Minibinder design against a Pseudomonadota Hpt domain

Target: MSKILDLNIIEKIKIATAKRSPEFLSSLVDNFLVHSAELITEINLALEQSNIPKIIKNIHKLKGTSASFGAEELAQLCSKIETTDHAEIKPLIEQLTDCYDRTKSEIKQVFTSK

Starting binder: MDVEEMTDKGKDVYGFALQVIAEAARPDEEEASERVKELKREFAEENGYEESDISDEVFSPDGVYENSEELLEIILEALQ

Predicted complex (target, then binder):
Amino acid sequence: MSKILDLNIIEKIKIATAKRSPEFLSSLVDNFLVHSAELITEINLALEQSNIPKIIKNIHKLKGTSASFGAEELAQLCSKIETTDHAEIKPLIEQLTDCYDRTKSEIKQVFTSK
Amino acid sequence: MDVEEMTDKGKDVYGFALQVIAEAARPDEEEASERVKELKREFAEENGYEESDISDEVFSPDGVYENSEELLEIILEALQ
């Protein structure tokens, strides 16, 4: 079963930011979450317009930022969209919002827990 | 790499790289470029570097999302 988060990456983020203000880490995480949501919005708009190049461009960005922040499930979904026949990506794109919501919940939990 | 082996410099570079990655993911390319440019300037000032000393190829919006794995390698090297 795939994990929503890569906890090794999460731990590295916590260690790398431990001597910074709490606002540094929370702002970093918020930026990731906000811009990932914006990408998903743009992907859904591009799907409505049948704008495949824009879908793939924004999926590539979402994959890269998700992988770097330890959002493993979201990164894997993006990777699957990149490698699936374009006529068949709509059901996968429709999973992005639920995957993002689960990712957001887990990220908030791991960055606010002891 | 073992997280207990991170140097203070390596931790700063890791945090900076994550900031850049998050801002480069903005859907609006001009906003992403502006934010990344601001981050590079701020990081250079805080650490006594010239902005030109920070790689344009790796830390530009296009470079960041195409070279995310390379950014992580730079971070790992800085942790030495």

The target is an Hpt domain-containing protein from Pseudomonadota. The 80-residue binder lays helix 1 across a largely nonpolar patch formed by target I13, A16, F24, L28, T65 and F69. Target K19 and R20 flank one end, and H35, K57, H60 and K61 the other. All structures and binding effects here are computed, and none is measured. Each step mutates the baseline, meaning the best design so far.

Step 1 combines R26→K and L76→M. Binder R26, in the loop after helix 1, rests on target H35 and hydrogen-bonds to K61 through backbone; L76 in helix 3 has no stable target contact. The variant is expected to fall far short of the baseline. K26 keeps the arginine's contacts, while binder Y14 loses target K12 and L18 loses target S68. Why such mild mutations cost so much is unclear.

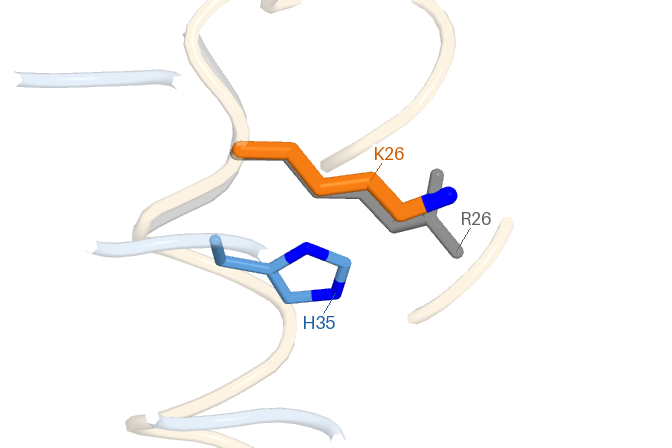
R26→K beside target H35, with the old side chain gray, the new one orange and target residues blue. These views use one predicted model apiece and draw its polar contacts as dashes; the text follows the consensus of the predictions, so the two can differ.

Step 2 makes A24→Y and Y65→M. A24 in helix 1 grazes target K61, and loop residue Y65 lies against H60 and K61, with a backbone hydrogen bond to H60. The variant loses on predicted affinity. Y24 still only grazes K61, and M65 retains only K61. Binder P27 gains a backbone bond to K61, but E23 loses its bond to target N31. Either mutation could be responsible.

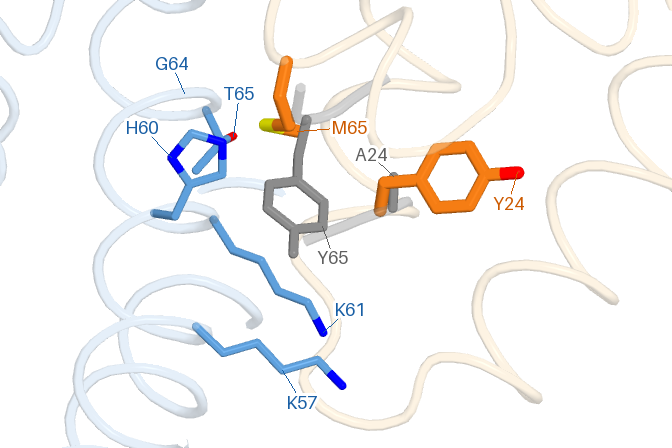
Y65→M and A24→Y near target H60, K61 and T65.

Step 3 pairs E29→F with Y65→K. E29 in helix 2 forms salt bridges with target K57 and K61, and Y65 lies on H60 and K61. These mutations probably leave the binder holding the target far less tightly. No reliable pose emerges. Removing an acid and adding a lysine plausibly both suit this basic patch poorly.

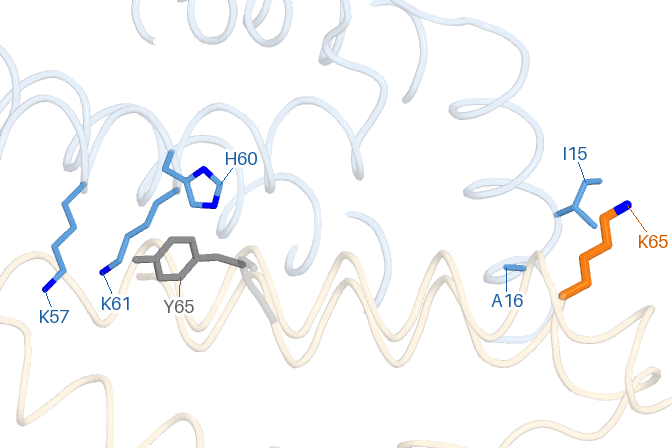
Y65→K overlaid on the earlier pose, with target K57, H60 and K61.

Step 4 makes M6→W and A25→L. Loop residue M6 has no lasting target contact, while A25 in helix 1 sits against target T65. The pair greatly weakens predicted binding. The complex cannot be modelled with confidence, perhaps because leucine overfills the alanine's space.

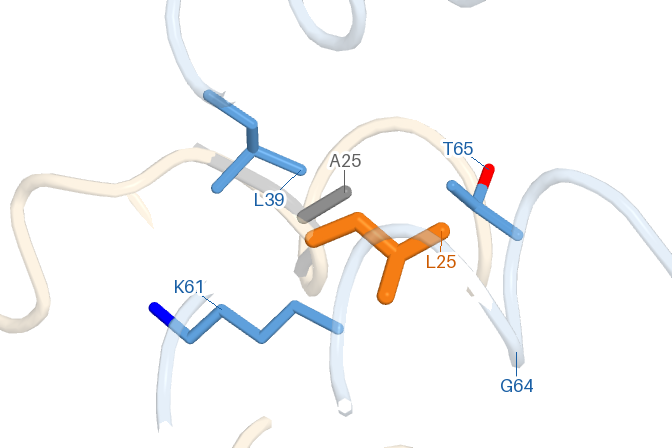
A25→L overlaid on the earlier pose, with target L39, K61 and T65.

Step 5 combines A25→I, at the same T65 contact, with S68→N in helix 3, where binder S68 brushes target G64 and S68. The variant is expected to bind far worse than the baseline. Its pose is again uncertain. Both larger residues at 25 accompany large losses, suggesting a tight space, though neither is tested alone.

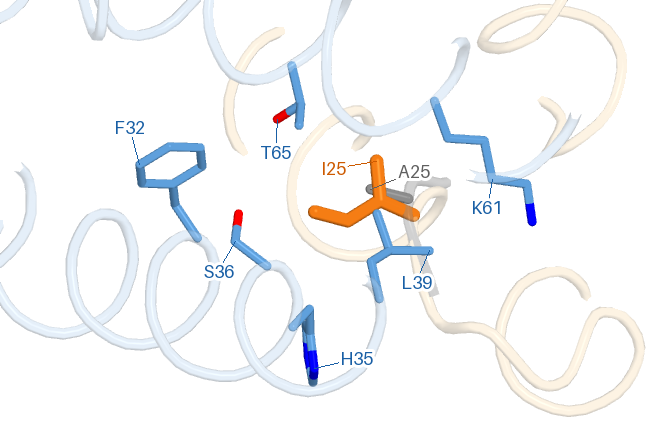
A25→I among target F32, H35, L39 and T65.

Step 6 pairs M6→W with Q19→F. M6 lacks a stable contact, and Q19 in helix 1 touches target F24 and L28. The variant roughly ties on predicted affinity. W6 reaches target K12, F19 adds S27, and binder E4 meets I15, all without net benefit. Tolerance of W6 here points toward A25→L as the problem in step 4.

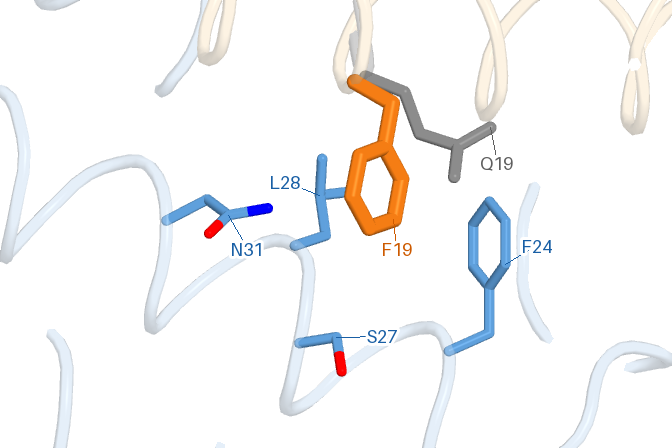
Q19→F beside target F24, S27 and L28.

Step 7 makes D8→S and L18→I in helix 1. D8 forms a salt bridge with target K19, and L18 nestles among target I13, L28, S68 and F69. The variant probably binds much less tightly. No dependable pose is found. Isoleucine branches nearer the backbone and may fit the leucine's pocket badly, though the charge pair is also removed.

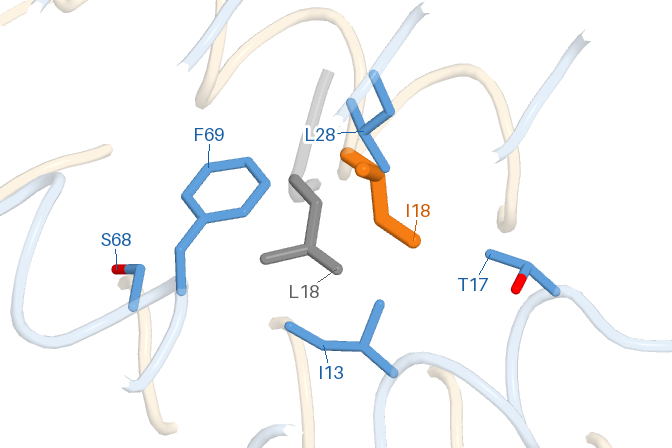
L18→I among target I13, L28, S68 and F69.

Step 8 changes two loop residues, V3→K and P27→N. V3 touches target K12 and I15, and P27 lies on E38, L39 and E42. Together they sharply weaken predicted binding. The binder has no convincing placement. Lysine may be repelled by target K12, and asparagine gives up proline's rigid, nonpolar ring.

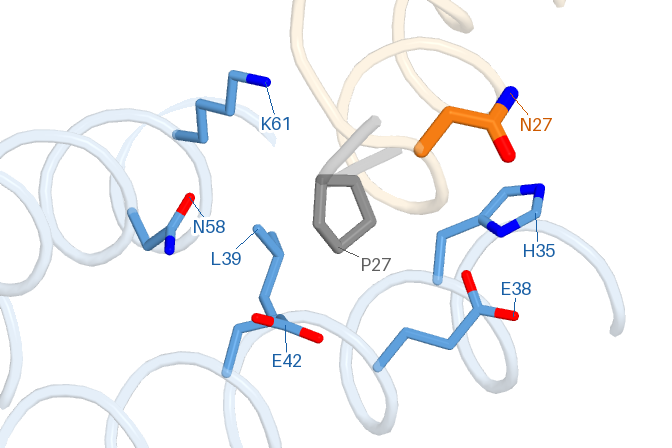
P27→N overlaid on the earlier pose, with target E38, L39 and E42.

Step 9 combines G15→V and E29→D. G15 in helix 1 barely reaches target F24, while E29 rests on K57 and pairs with K57 and K61. The variant is expected to surpass the baseline, and replaces it. V15 packs against target A16 and F24, and the shorter D29 keeps its salt bridges. Valine filling a nonpolar gap is a plausible reason, though the pair is not separated.

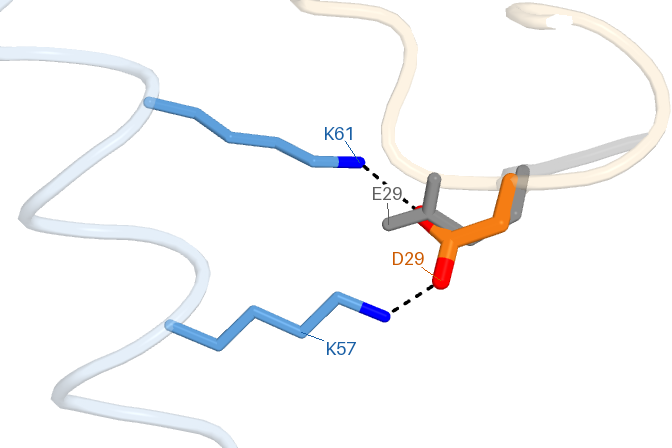
E29→D beside target K57 and K61.

Step 10 makes I21→M and G63→A. I21 in helix 1 contacts target T65 and S68; loop residue G63 has no stable partner. Predicted affinity is about level with the baseline, which stays. M21 trades T65 for G64, A63 still has no partner, and binder A22 touches target N31. This surface seems to accept either nonpolar shape at 21.

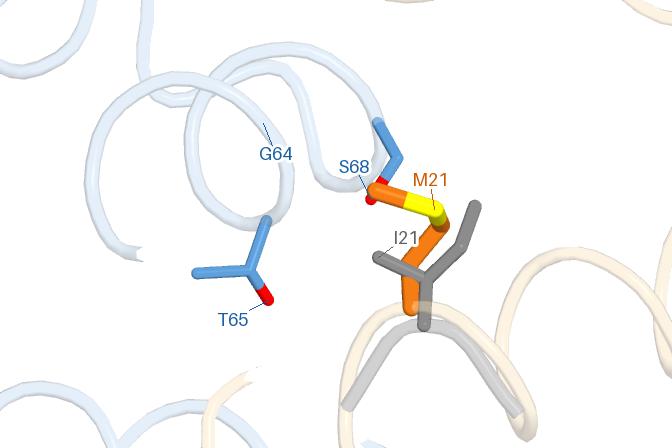
I21→M beside target G64, T65 and S68.

Step 11 pairs Q19→E with Y65→W. Q19 now touches target L28, and Y65 holds H60 and K61. The variant probably binds about as tightly, and is not kept. E19 shifts to target F24, and W65 covers K61, G64 and T65 but loses the H60 bond. Binder V15 also reaches T17, and A22 reaches N31. The new packing may offset the lost bond.

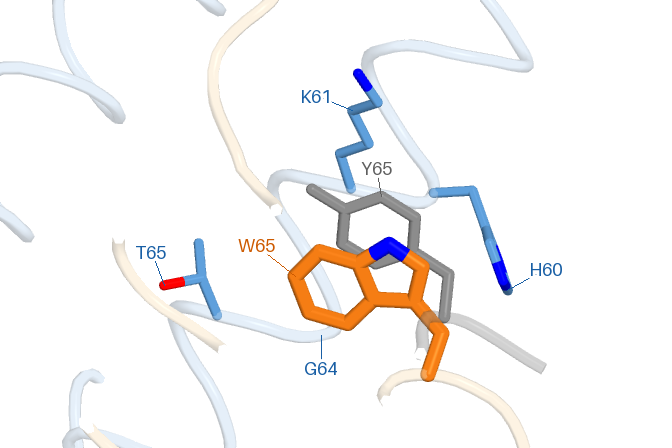
Y65→W among target H60, K61, G64 and T65.

Step 12 makes A22→S and E66→Q. A22 in helix 1 sits on target F69, and loop residue E66 skims H60. Predicted binding is essentially unchanged, so the baseline stands. S22 keeps F69 and hydrogen-bonds to target H35, while Q66 has no lasting contact. The new bonding may only repay the cost of taking a hydroxyl out of water.

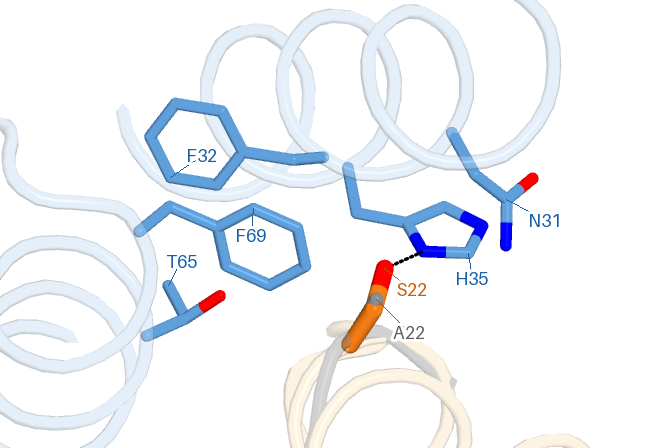
A22→S among target N31, H35 and F69.

Step 13 makes D8→P and K11→R in helix 1. D8 pairs with target K19, and K11 leans on A16. The variant is expected to roughly equal the baseline, which remains. R11 keeps A16, and P8 loses the salt bridge. That bridge thus looks dispensable, casting more suspicion on L18→I in step 7.

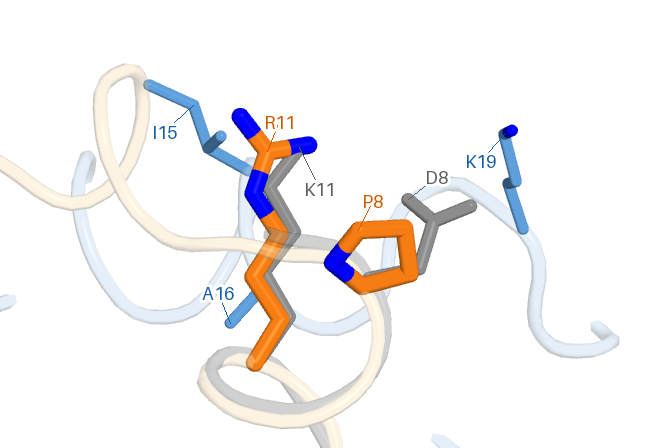
K11→R and D8→P near target I15, A16 and K19.

Step 14 combines S68→A and I74→F in helix 3, where neither old residue has a stable target contact in this baseline. The variant wins on predicted affinity by a wide margin and becomes the baseline. A68 makes a backbone hydrogen bond to target S68, while F74 stays off the interface. Binder M1 and A24 gain backbone bonds to target K12 and K61 respectively, and V64 meets H60. Alanine's helix preference or internal packing by phenylalanine may seat the binder better, but neither mutation can be credited alone.

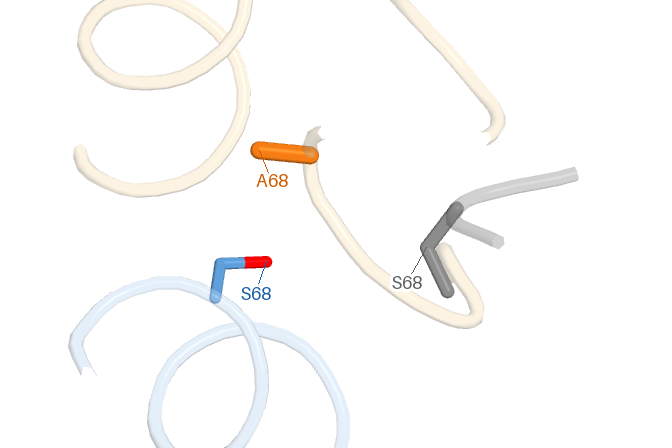
S68→A beside target S68, with the earlier binder overlaid on the variant's pose.

Step 15 pairs E23→N with E66→Q. E23 in helix 1 hydrogen-bonds to target N31, and E66 now skims K63, G64 and A67. The variant probably binds far less tightly. N23 keeps the bond, Q66 grazes target H60, and binder V3 gains A16, but the recent M1, A24 and V64 contacts disappear. Removing two acids may shift the pose on this lysine-rich target. E66→Q appeared harmless in step 12, though on a different baseline.

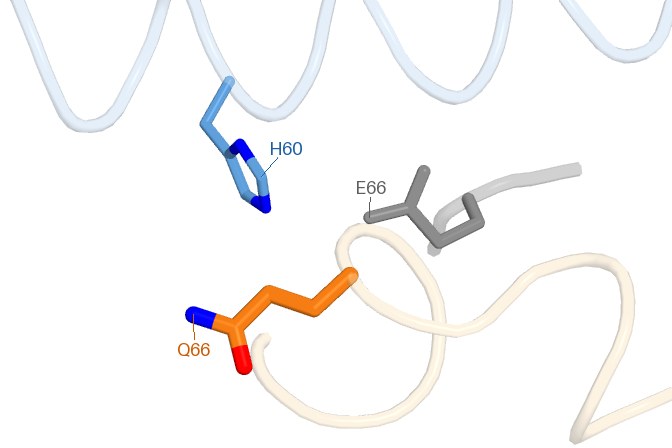
E66→Q near target H60, with the earlier binder overlaid on the variant's pose.

Step 16 makes L18→F and Y65→M. L18 fills the pocket of target I13, L28, S68 and F69, while Y65 now just brushes G64. The pair greatly weakens predicted binding. No trustworthy pose results. As with isoleucine, a shape mismatch at 18 is plausible, although Y65→M also featured in an earlier loss.

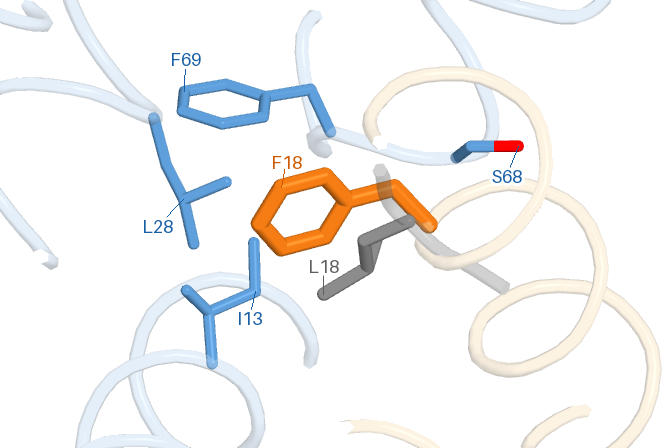
L18→F among target I13, L28, S68 and F69.

The best design comes from step 14 and carries G15→V, E29→D, S68→A and I74→F. It has a confidently modelled interface and is predicted to bind far better than the start.

Final binder: MDVEEMTDKGKDVYVFALQVIAEAARPDDEEASERVKELKREFAEENGYEESDISDEVFSPDGVYENAEELLEFILEALQ

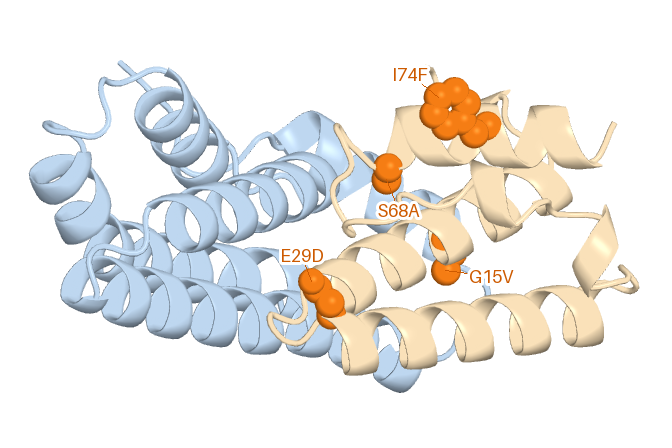
The final complex, with the target pale blue, the binder pale orange and mutated side chains as orange spheres.

For this target, the predictions favor a helix with closely fitted nonpolar side chains: leucine at binder 18 in the pocket by target L28 and F69, valine at 15 against A16 and F24, and a small alanine at 25 against T65. They also favor an acid at 29 facing target K57 and K61, A68 together with F74, and keeping V3, E23, R26 and P27. Binder positions 8, 11, 19, 21 and 22 tolerate some variation, and aromatic residues fare best at 65. Bulk at 25, reshaping at 18 and added positive charge near the target's lysines look best avoided. Every mutation was tested in a pair, so these individual preferences remain inferences.